Antibody variants against a glyoxalase-family protein

The target is a glyoxalase/fosfomycin resistance/dioxygenase domain-containing protein from Pseudomonadota. The site combines strands bearing hydrophobic and polar side chains with loops rich in charged residues and part of a helix. The binder is an antibody Fv.

Target sequence: MMTLPDELHHVGVAVPLAIPVLISTDIARASETYASKGFSVVNAAHNYLILRRRTVELHMSSVTHIPEPHCVSAYIRVSDVDDWHAAFKNGRAKRLSTVEDKPWGMREFHFIDDDGNLLNIGQMLPSHIAFDA

Starting Fv: VH: EVQLVQSGAEVKKPGESLKISCKGSGYIFIRYDIGWVRQMPGKGLEWMGIILPYGSDTRYSPSFQGQVTISADKSITTAYLQWSSLKASDTAMYYCARLTPRFNFPYWGQGTLVTVSS VL: DIVMTQTPLSSPVTLGQPASISCRSSQSLQHGNEYATLSWLQQRPGQPPRLLIYDADNRYSGVPDRFSGSGAGTDFTLKISRVEAEDVGVYYCMQTYKEPFTFGGGTKVEIK

The predicted pose of the binder on its target:
């Protein structure tokens, strides 16, 4: 087989991603929290966490104190927001909202973890999904 | 610096309505719960409820459910505690507090004295 | 509702001597490996409450090191190693493990 086409076909073009980096003063507790919500948790080097659930990836950096003001947040677009919400009820969930349809075309909820990171998780409403297809 | 400034003392009659305020500054208002705590004269502390302004996510102690309304106005970084019809037993000091994500109470307002006398 | 019981109700103390305040909850304030969600508050006469200790044994920023917390499960203690005149007031334990959040009845510390 002429292998040049294989190298060219397998030359990956990295798909650009923006990966939210959360912060924590207690990555062991944070690891337990996100694991209970269905994330796989890998402690890379120097207490830097890689969190994955489905196709979503988050990172978490260890810090000595949480800054004031704390403004770390992310919006996570998903295809199955109600499943995500059910998973988020596990473990530490004291600041987990209900799921609501919003005027901006998303069905979403929000969560604030023990370190004060704010996550929004949202799914496009069906009319918006049909448009994007 | 985080600060919570409450509205001034109130003298009311039974049956009147009242809305007291707690203005927060020095932090991102929508990201932290504001809690309300009652202290009746000569008594201890009682948790009334909390609000997260981000989604107006409100939760009440069962003892206060239906007795008061907790609300917030994000545009002026202010939380409210409201009665539709005051009773003499509502005479107390009312504190607001800003909570941490783990529901610790590190920041407190100066208190609002409400006196309800027939 | 989790009932928080404090003892003693009053703790008259000689200036410079230690004070010890006990708080007992009707059920455990921790689940598994979680920290106990028990706080200690100080209320000086005429002032709002002030956070001293969180998560049972963590001293809040700016709190003098003569204040220490200990305990786990259902039994917790606040100690003041050397009581000073400014320590006069009422001390409350508070649980935020489960809603409704509840306080102990308070312990009045005073100089005898």
């Amino acid at each position: 087989m002429m292998t040049l086409p294989d190298e060219l076909h397998h030359v990956g073009v990295a798909v650009p991603l923006a990966i939210p980096v959360l912060i924590s003063t207690d990555i062991a507790r944070a690891s337990e929290t996100y694991a209970s919500k269905g994330f796989s948790v890998v402690n890379a080097a120097h207490n830097y966490l890689i969190l994955r659930r489905r196709t979503v990836e988050l990172h978490m950096s260890s810090v000595t104190h949480i800054p004031e003001p704390h403004c770390v947040s992310a919006y996570i677009r998903v295809s199955d927001v109600d499943d995500w919400h059910a998973a988020f009820k596990n473990g530490r969930a004291k600041r987990l909202s209900t799921v609501e349809d919003k005027p901006w075309g998303m069905r979403e909820f929000h969560f604030i973890d023990d370190d004060g990171n704010l996550l929004n998780i949202g799914q496009m409403l069906p009319s918006h999904i049909a448009f994007d297809a | 610096e985080v600060q919570l400034v409450q509205s001034g003392a109130e003298v009311k009659k039974p049956g009147e309505s009242l809305k007291i305020s707690c203005k927060g500054s020095g932090y991102i208002f929508i990201r932290y719960d504001i809690g309300w705590v009652r202290q009746m004269p000569g008594k201890g502390l009682e948790w009334m409820g909390i609000i997260l302004p981000y989604g107006s996510d409100t939760r009440y102690s069962p003892s206060f459910q239906g007795q008061v309304t907790i609300s917030a106005d994000k545009s002026i970084t202010t939380a409210y505690l409201q009665w539709s019809s005051l009773k003499a037993s509502d005479t107390a000091m009312y504190y607001c507090a800003r909570l941490t994500p783990r529901f610790n109470f590190p920041y407190w307002g100066q208190g609002t004295l409400v006196t309800v006398s027939s | 509702d989790i009932v928080m019981t404090q003892t003693p109700l009053s703790s008259p103390v000689t200036l410079g001597q230690p004070a010890s305040i006990s708080c007992r909850s009707s059920q455990s304030l921790q689940h598994g490996n979680e920290y106990a969600t028990l706080s200690w508050l100080q209320q000086r006469p005429g002032q709002p409450p002030r956070l001293l200790i969180y998560d049972a044994d963590n001293r809040y920023s700016g709190v003098p090191d003569r204040f220490s917390g200990s305990g786990a499960g259902t039994d917790f203690t606040l100690k003041i190693s050397r009581v000073e005149a400014e320590d006069v007031g009422v001390y409350y334990c508070m649980q935020t493990y489960k809603e409704p959040f509840t306080f102990g009845g308070g312990t009045k510390v005073e100089i005898k």

Every structure and binding effect described here, however reasonable it looks, is computed rather than measured. Numbering runs sequentially along each chain, without an antibody numbering scheme. Binder residues are marked heavy or light, and all others belong to the target.

In the starting model, all three heavy-chain CDR loops meet the target, as does CDR-L3. Each variant is compared with the parent sequence, meaning the best design up to that point.

1. What does heavy G55D do in CDR-H2? Prediction: affinity is higher. The glycine only grazes target His110, whereas the aspartate rests against it and forms a hydrogen bond. Nearby, heavy Asp57 gives up its own hydrogen bond to His110 and gains a salt bridge with Arg95. The benefit probably comes from this division of labour, with a carboxylate for each target side chain. The substitution is carried forward.

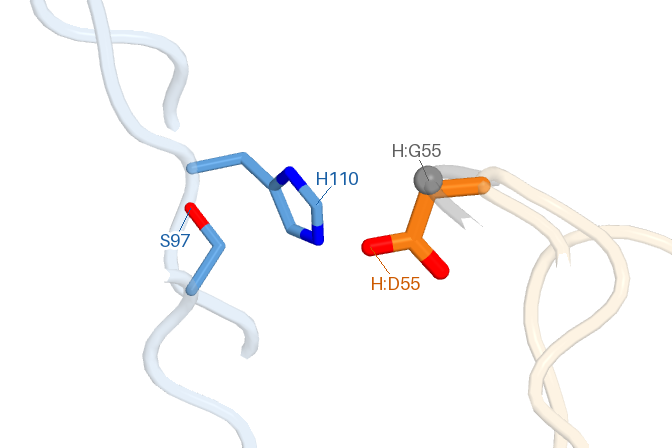
Heavy G55D beside target Ser97 and His110, with the old side chain gray, the new one orange and target residues blue. Each close-up shows one of several predicted models, with close polar atoms joined by dashes; the text goes by what most predictions agree on, which may be fewer bonds.

2. How does heavy F103Y fare in CDR-H3? Prediction: affinity is about the same. Phenylalanine lies against target Lys94 and Arg95. Tyrosine stays against Lys94 and adds a hydrogen bond to its backbone, but loses the packing with Arg95. The gain and loss may roughly cancel, and the parent sequence stays as it is.

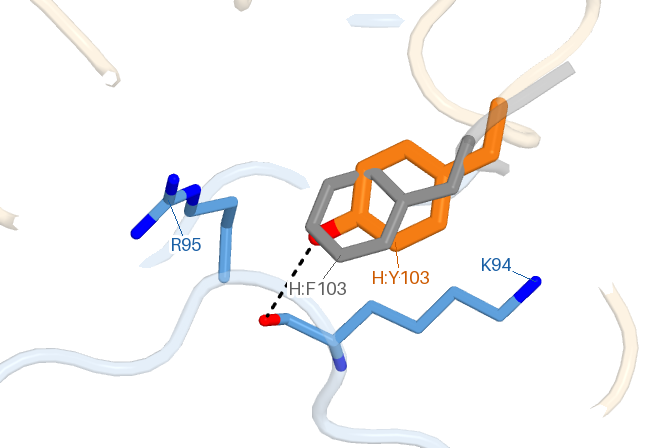
Heavy F103Y with target Lys94 and Arg95.

3. What follows from heavy P101L, in the same loop? Prediction: affinity is far lower. The proline nestles against target Asp114 and Gly116, and with leucine the Fv cannot be placed reliably on the target. Proline is compact and restricts the backbone, so a larger, more flexible residue may spoil either the fit or the loop's shape. Proline stays.

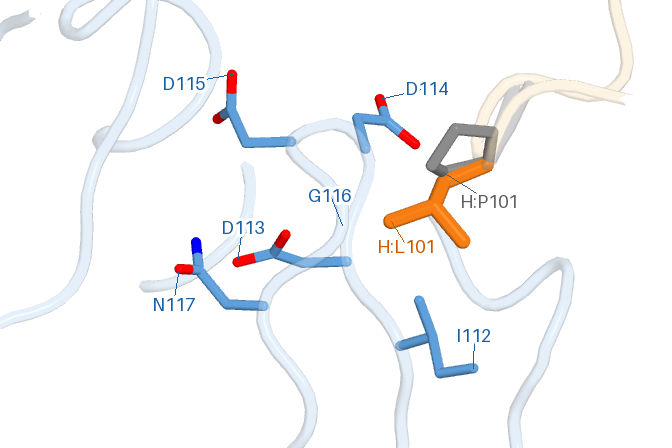
Heavy P101L laid onto the parent's pose, with target residues Ile112 to Asn117.

4. Does heavy F103Q change anything? Prediction: there is little difference in affinity. Glutamine packs against target Lys94 and hydrogen-bonds to it, without the phenylalanine's contact with Arg95. Elsewhere, heavy Arg31 loses its hydrogen bond to the Cys71 backbone. An aromatic ring seems dispensable here, perhaps because all three residues tried can lie along Lys94. The parent sequence keeps phenylalanine.

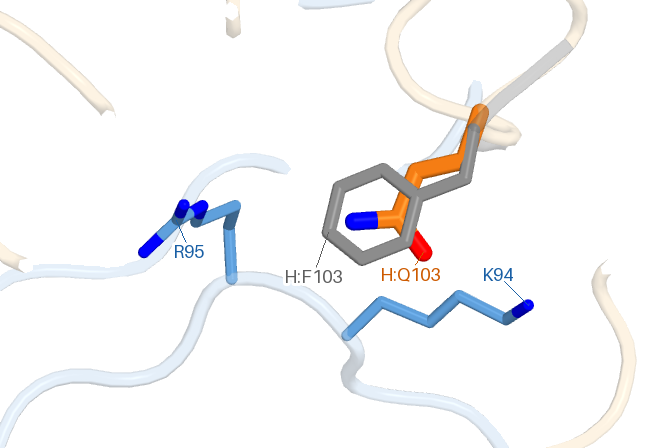
Heavy F103Q next to target Lys94 and Arg95.

5. What is the effect of heavy D57Q in CDR-H2? Prediction: this variant has much lower affinity and is set aside. In the parent, the aspartate forms a salt bridge with target Arg95. Glutamine is longer and uncharged, so losing that pairing is a likely cause, although the variant's model is too uncertain to show new contacts.

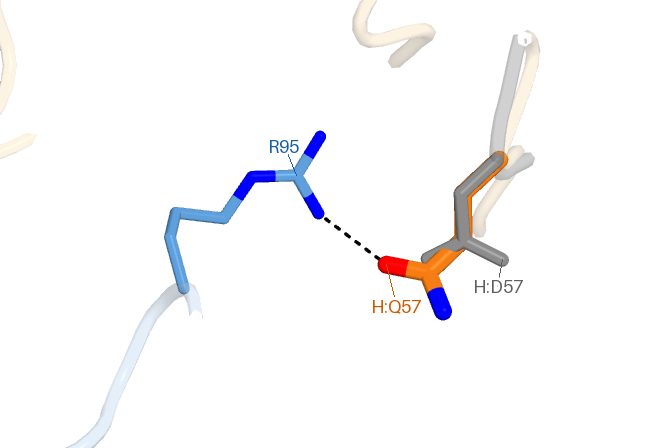
Heavy D57Q with target Arg95.

6. How does heavy R59W, further along CDR-H2, compare? Prediction: affinity is far lower, so arginine stays. The arginine hydrogen-bonds to the backbone of target Lys94 and leans on Arg95, despite their shared positive charge. Tryptophan would remove that repulsion, yet it yields no dependable binding geometry. Its rigid bulk may be unable to reach the backbone as a slender arginine does.

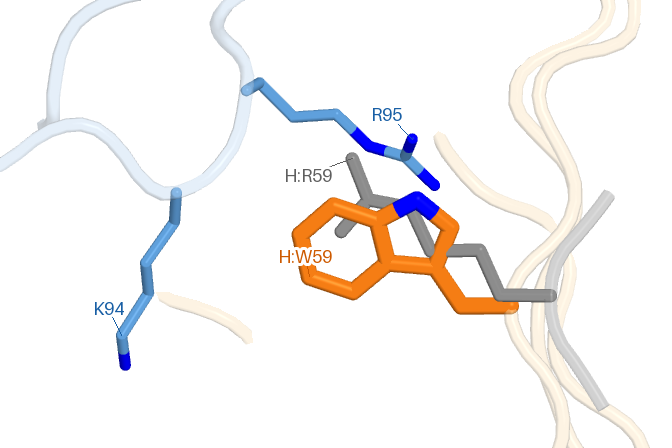
Heavy R59W beside target Lys94 and Arg95.

7. What happens with heavy L52H in CDR-H2? Prediction: much lower affinity results. Leucine sits against target Ile112 and Arg95, while the histidine variant has no trustworthy placement. A flat, polar ring is plausibly a poor match for a surface formed by isoleucine and the hydrocarbon stem of arginine. The substitution is dropped.

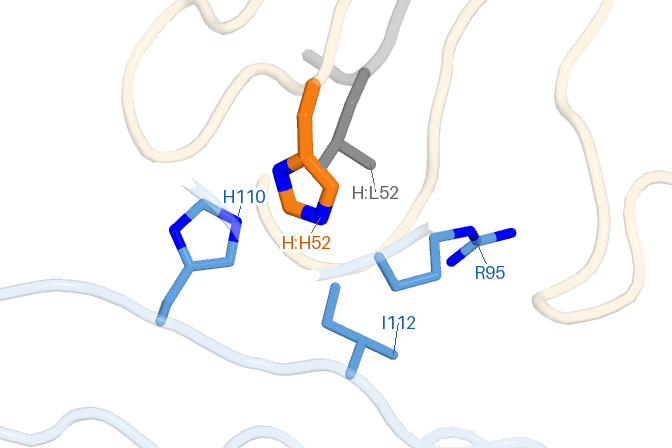
Heavy L52H among target Arg95, His110 and Ile112.

8. And what of heavy L52I? Prediction: affinity is far lower here too. The model leaves it unclear what becomes of leucine's contacts with target Arg95 and Ile112. Isoleucine is equally large and hydrophobic but branches closer to the backbone. Together with the histidine result, this suggests that the position depends on shape, and that hydrophobicity alone is insufficient. Leucine remains.

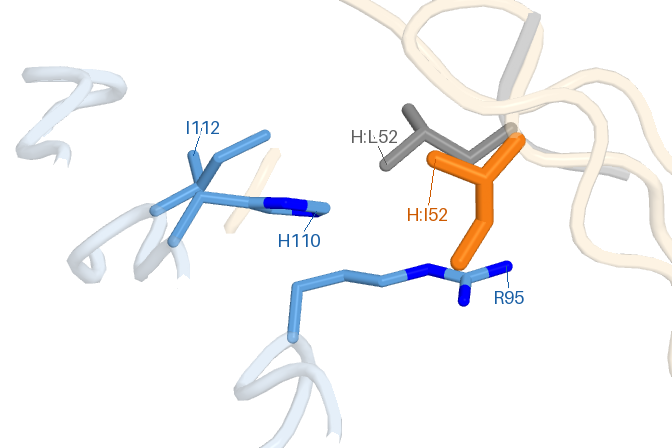
Heavy L52I laid onto the parent's pose, with target Arg95, His110 and Ile112.

9. What does light T37D do in CDR-L1? Prediction: the variant has higher affinity. Threonine makes only marginal contact with target Arg92, whereas aspartate forms salt bridges with both Arg92 and Lys94. Light Glu34 loses its own bridge to Arg92, but a carboxylate that engages both basic residues appears to outweigh that loss. The substitution joins heavy G55D in the parent sequence.

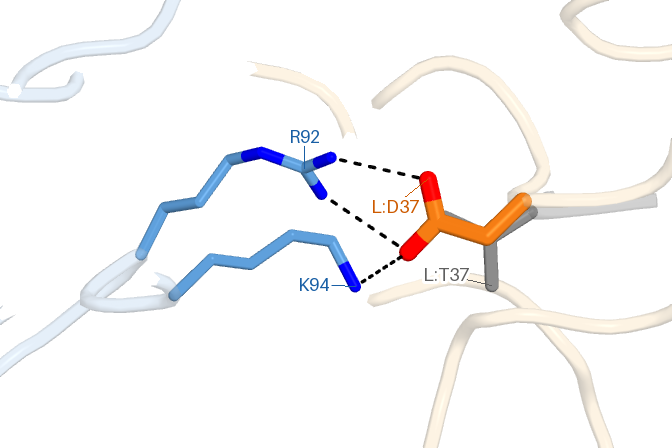
Light T37D with target Arg92 and Lys94.

10. How does heavy D33E fare in CDR-H1? Prediction: affinity is lower. Either acid forms a salt bridge with target Arg95, but with glutamate the Fv shifts. Heavy Leu52 trades its packing with Arg95 for His110, heavy Tyr54 and heavy Asp55 stop packing against His110, and heavy Asp57 picks up Ser97 and the Thr98 backbone. The extra methylene seems to preserve the charge pair at the expense of the surrounding fit. Aspartate is retained.

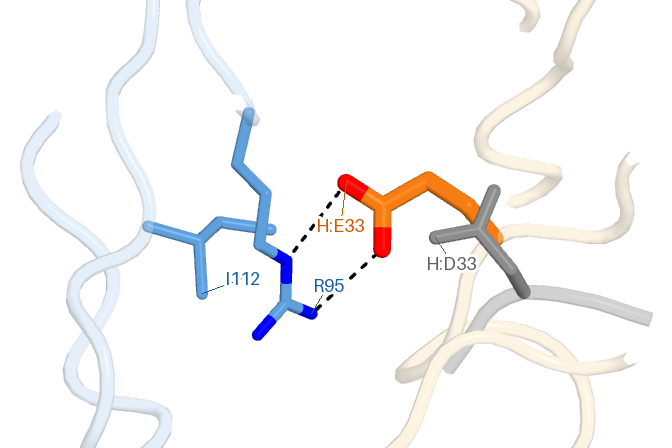
Heavy D33E near target Arg95 and Ile112.

11. What follows from heavy Y32R, one position earlier? Prediction: affinity is higher. Tyrosine only brushes target Glu68 and His70, and arginine is just as loosely in touch with His70 and Gly116. These contacts do not explain the gain. The substitution enters the parent sequence alongside heavy G55D and light T37D.

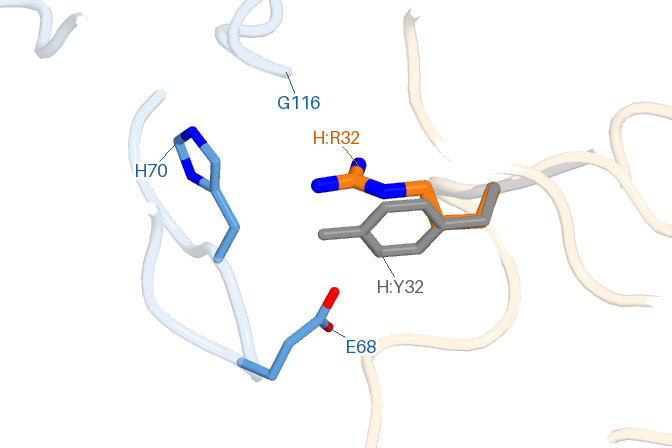
Heavy Y32R with target Glu68, His70 and Gly116.

12. What is the effect of heavy P101N in CDR-H3? Prediction: affinity is far lower. Asparagine touches target Asp114 and Gly116, as proline does, and heavy Arg32 gains a salt bridge with Glu68. However, hydrogen bonds disappear between heavy Arg31 and the His70 backbone, and between the heavy Asp57 backbone and Arg95. Since leucine also fares badly, proline's rigid ring may help position the wider interface. Proline is kept.

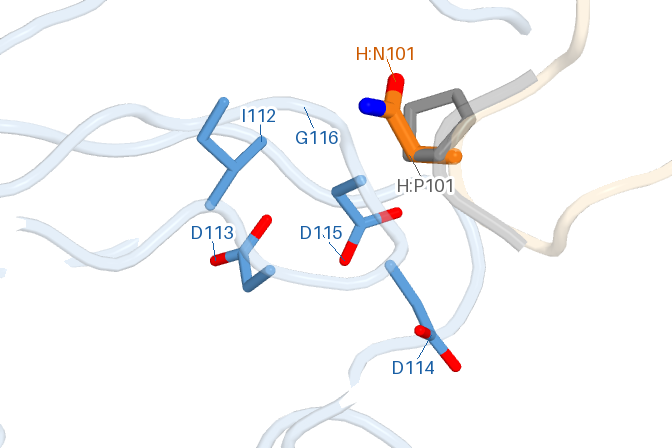
Heavy P101N beside target residues Ile112 to Gly116.

13. How does heavy D55L in CDR-H2 compare? Prediction: leucine gives lower affinity. The aspartate's hydrogen bond and packing with target His110 give way to glancing contacts with Lys102, Trp104, Glu108 and His110. Heavy Asp57 regains its bond to His110, heavy Arg32 pairs with Glu68, and heavy Tyr54 settles against Asn120, apparently without making up the loss. As with the glycine comparison, a polar partner for His110 seems preferred here, and aspartate stays.

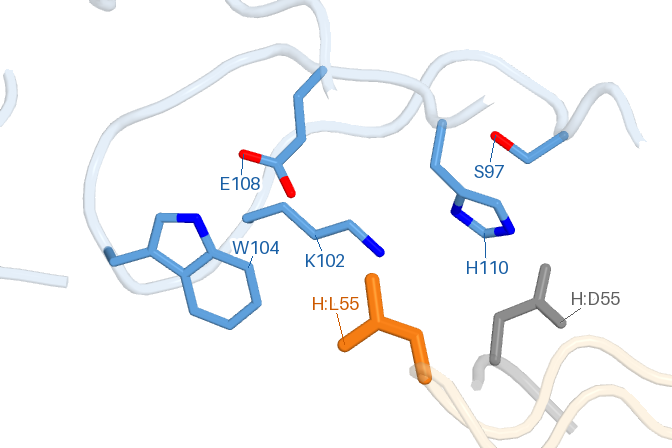
Heavy D55L with target Ser97, Lys102, Trp104, Glu108 and His110.

14. What happens with light Y97Q in CDR-L3? Prediction: affinity is essentially unchanged. Both side chains scarcely reach target Lys94. The backbones of light Asn33 and light Glu34 gain hydrogen bonds to Arg29, and light Glu34 packs against Arg92. Heavy Arg102 escapes the like charges of Arg29 and Arg92 but loses its salt bridge with Asp114. These changes may offset one another, and the substitution is not adopted.

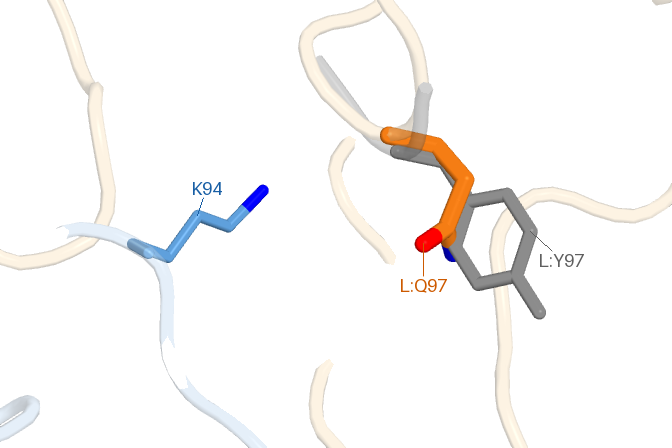
Light Y97Q next to target Lys94.

15. Does heavy R31Q in CDR-H1 change anything? Prediction: affinity is lower. Arginine hydrogen-bonds to the target backbone at His70, Cys71, Val72 and Gly116, and lies against Cys71 and Leu118. Glutamine keeps only the Leu118 contact. Heavy Arg102 also loses its bridge to Asp114, while heavy Arg59 gains packing with Arg95. A neutral amide probably cannot replace the spread of hydrogen-bond donors on arginine, which stays.

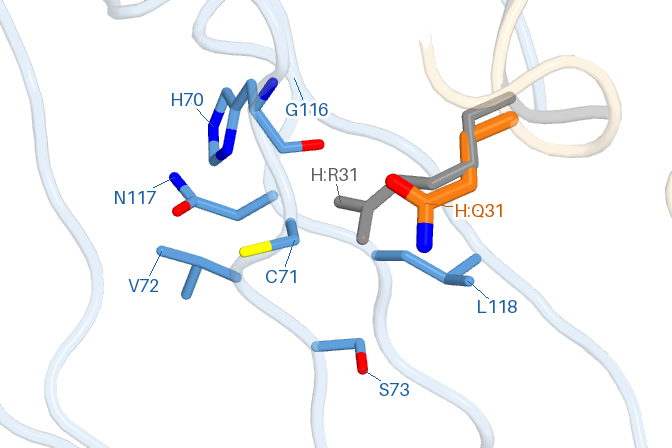
Heavy R31Q with target His70 to Ser73 and Gly116 to Leu118.

16. And what of heavy R31N? Prediction: this variant also has lower affinity than the parent sequence. Asparagine makes none of arginine's bonds to the target backbone and merely skims His70, Ile112 and Leu118. Both amide variants suggest that this position needs arginine's reach and its guanidinium group. The parent sequence is unchanged.

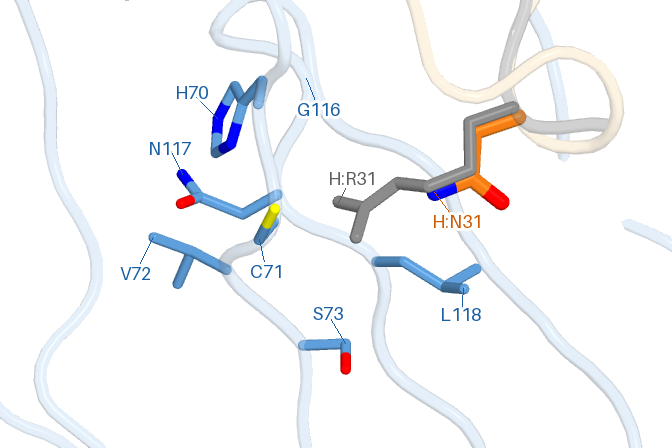
Heavy R31N with target His70 to Ser73 and Gly116 to Leu118.

The best design overall is heavy Y32R + heavy G55D + light T37D. Its predicted affinity is far higher than that of the starting Fv, and its interface is modelled with confidence.

Final Fv: VH: EVQLVQSGAEVKKPGESLKISCKGSGYIFIRRDIGWVRQMPGKGLEWMGIILPYDSDTRYSPSFQGQVTISADKSITTAYLQWSSLKASDTAMYYCARLTPRFNFPYWGQGTLVTVSS VL: DIVMTQTPLSSPVTLGQPASISCRSSQSLQHGNEYADLSWLQQRPGQPPRLLIYDADNRYSGVPDRFSGSGAGTDFTLKISRVEAEDVGVYYCMQTYKEPFTFGGGTKVEIK

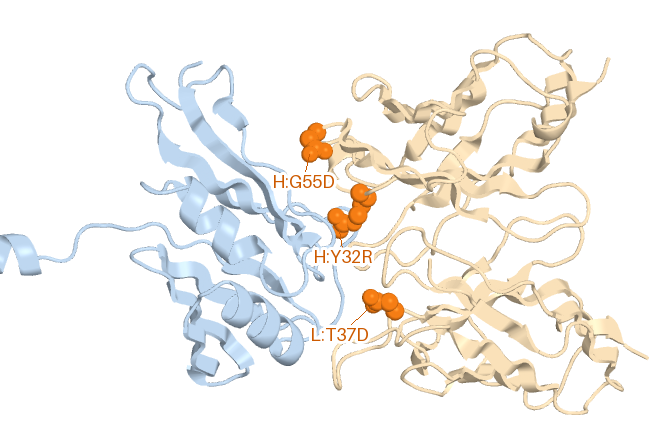
The whole final complex, with the target pale blue, the binder pale orange and side chains that differ from the start as orange spheres.

Against this target, the predictions favor short acidic side chains facing Arg92, Lys94, Arg95 and His110. Light Asp37 pairs with the first two, heavy Asp33 and heavy Asp57 with Arg95, and heavy Asp55 with His110. They also favor heavy Arg31 and heavy Arg59 for bonding to the target backbone, and the particular shapes of heavy Leu52 and heavy Pro101 for close packing. Arginine is preferred to tyrosine at heavy position 32, for reasons the contacts leave open. Heavy Ile28, heavy Tyr54 and heavy Arg98 also line the modelled interface, but no variant tests them.

Heavy position 103 accepts tyrosine or glutamine, and light position 97 accepts glutamine, with little predicted change. The predictions argue against removing the acids at heavy positions 55 and 57, lengthening the one at heavy position 33, or exchanging the backbone-binding arginines for the amides or bulky ring tried here. They also argue against replacing heavy Pro101 or heavy Leu52, where even a substitution as conservative as leucine to isoleucine carries a large predicted cost.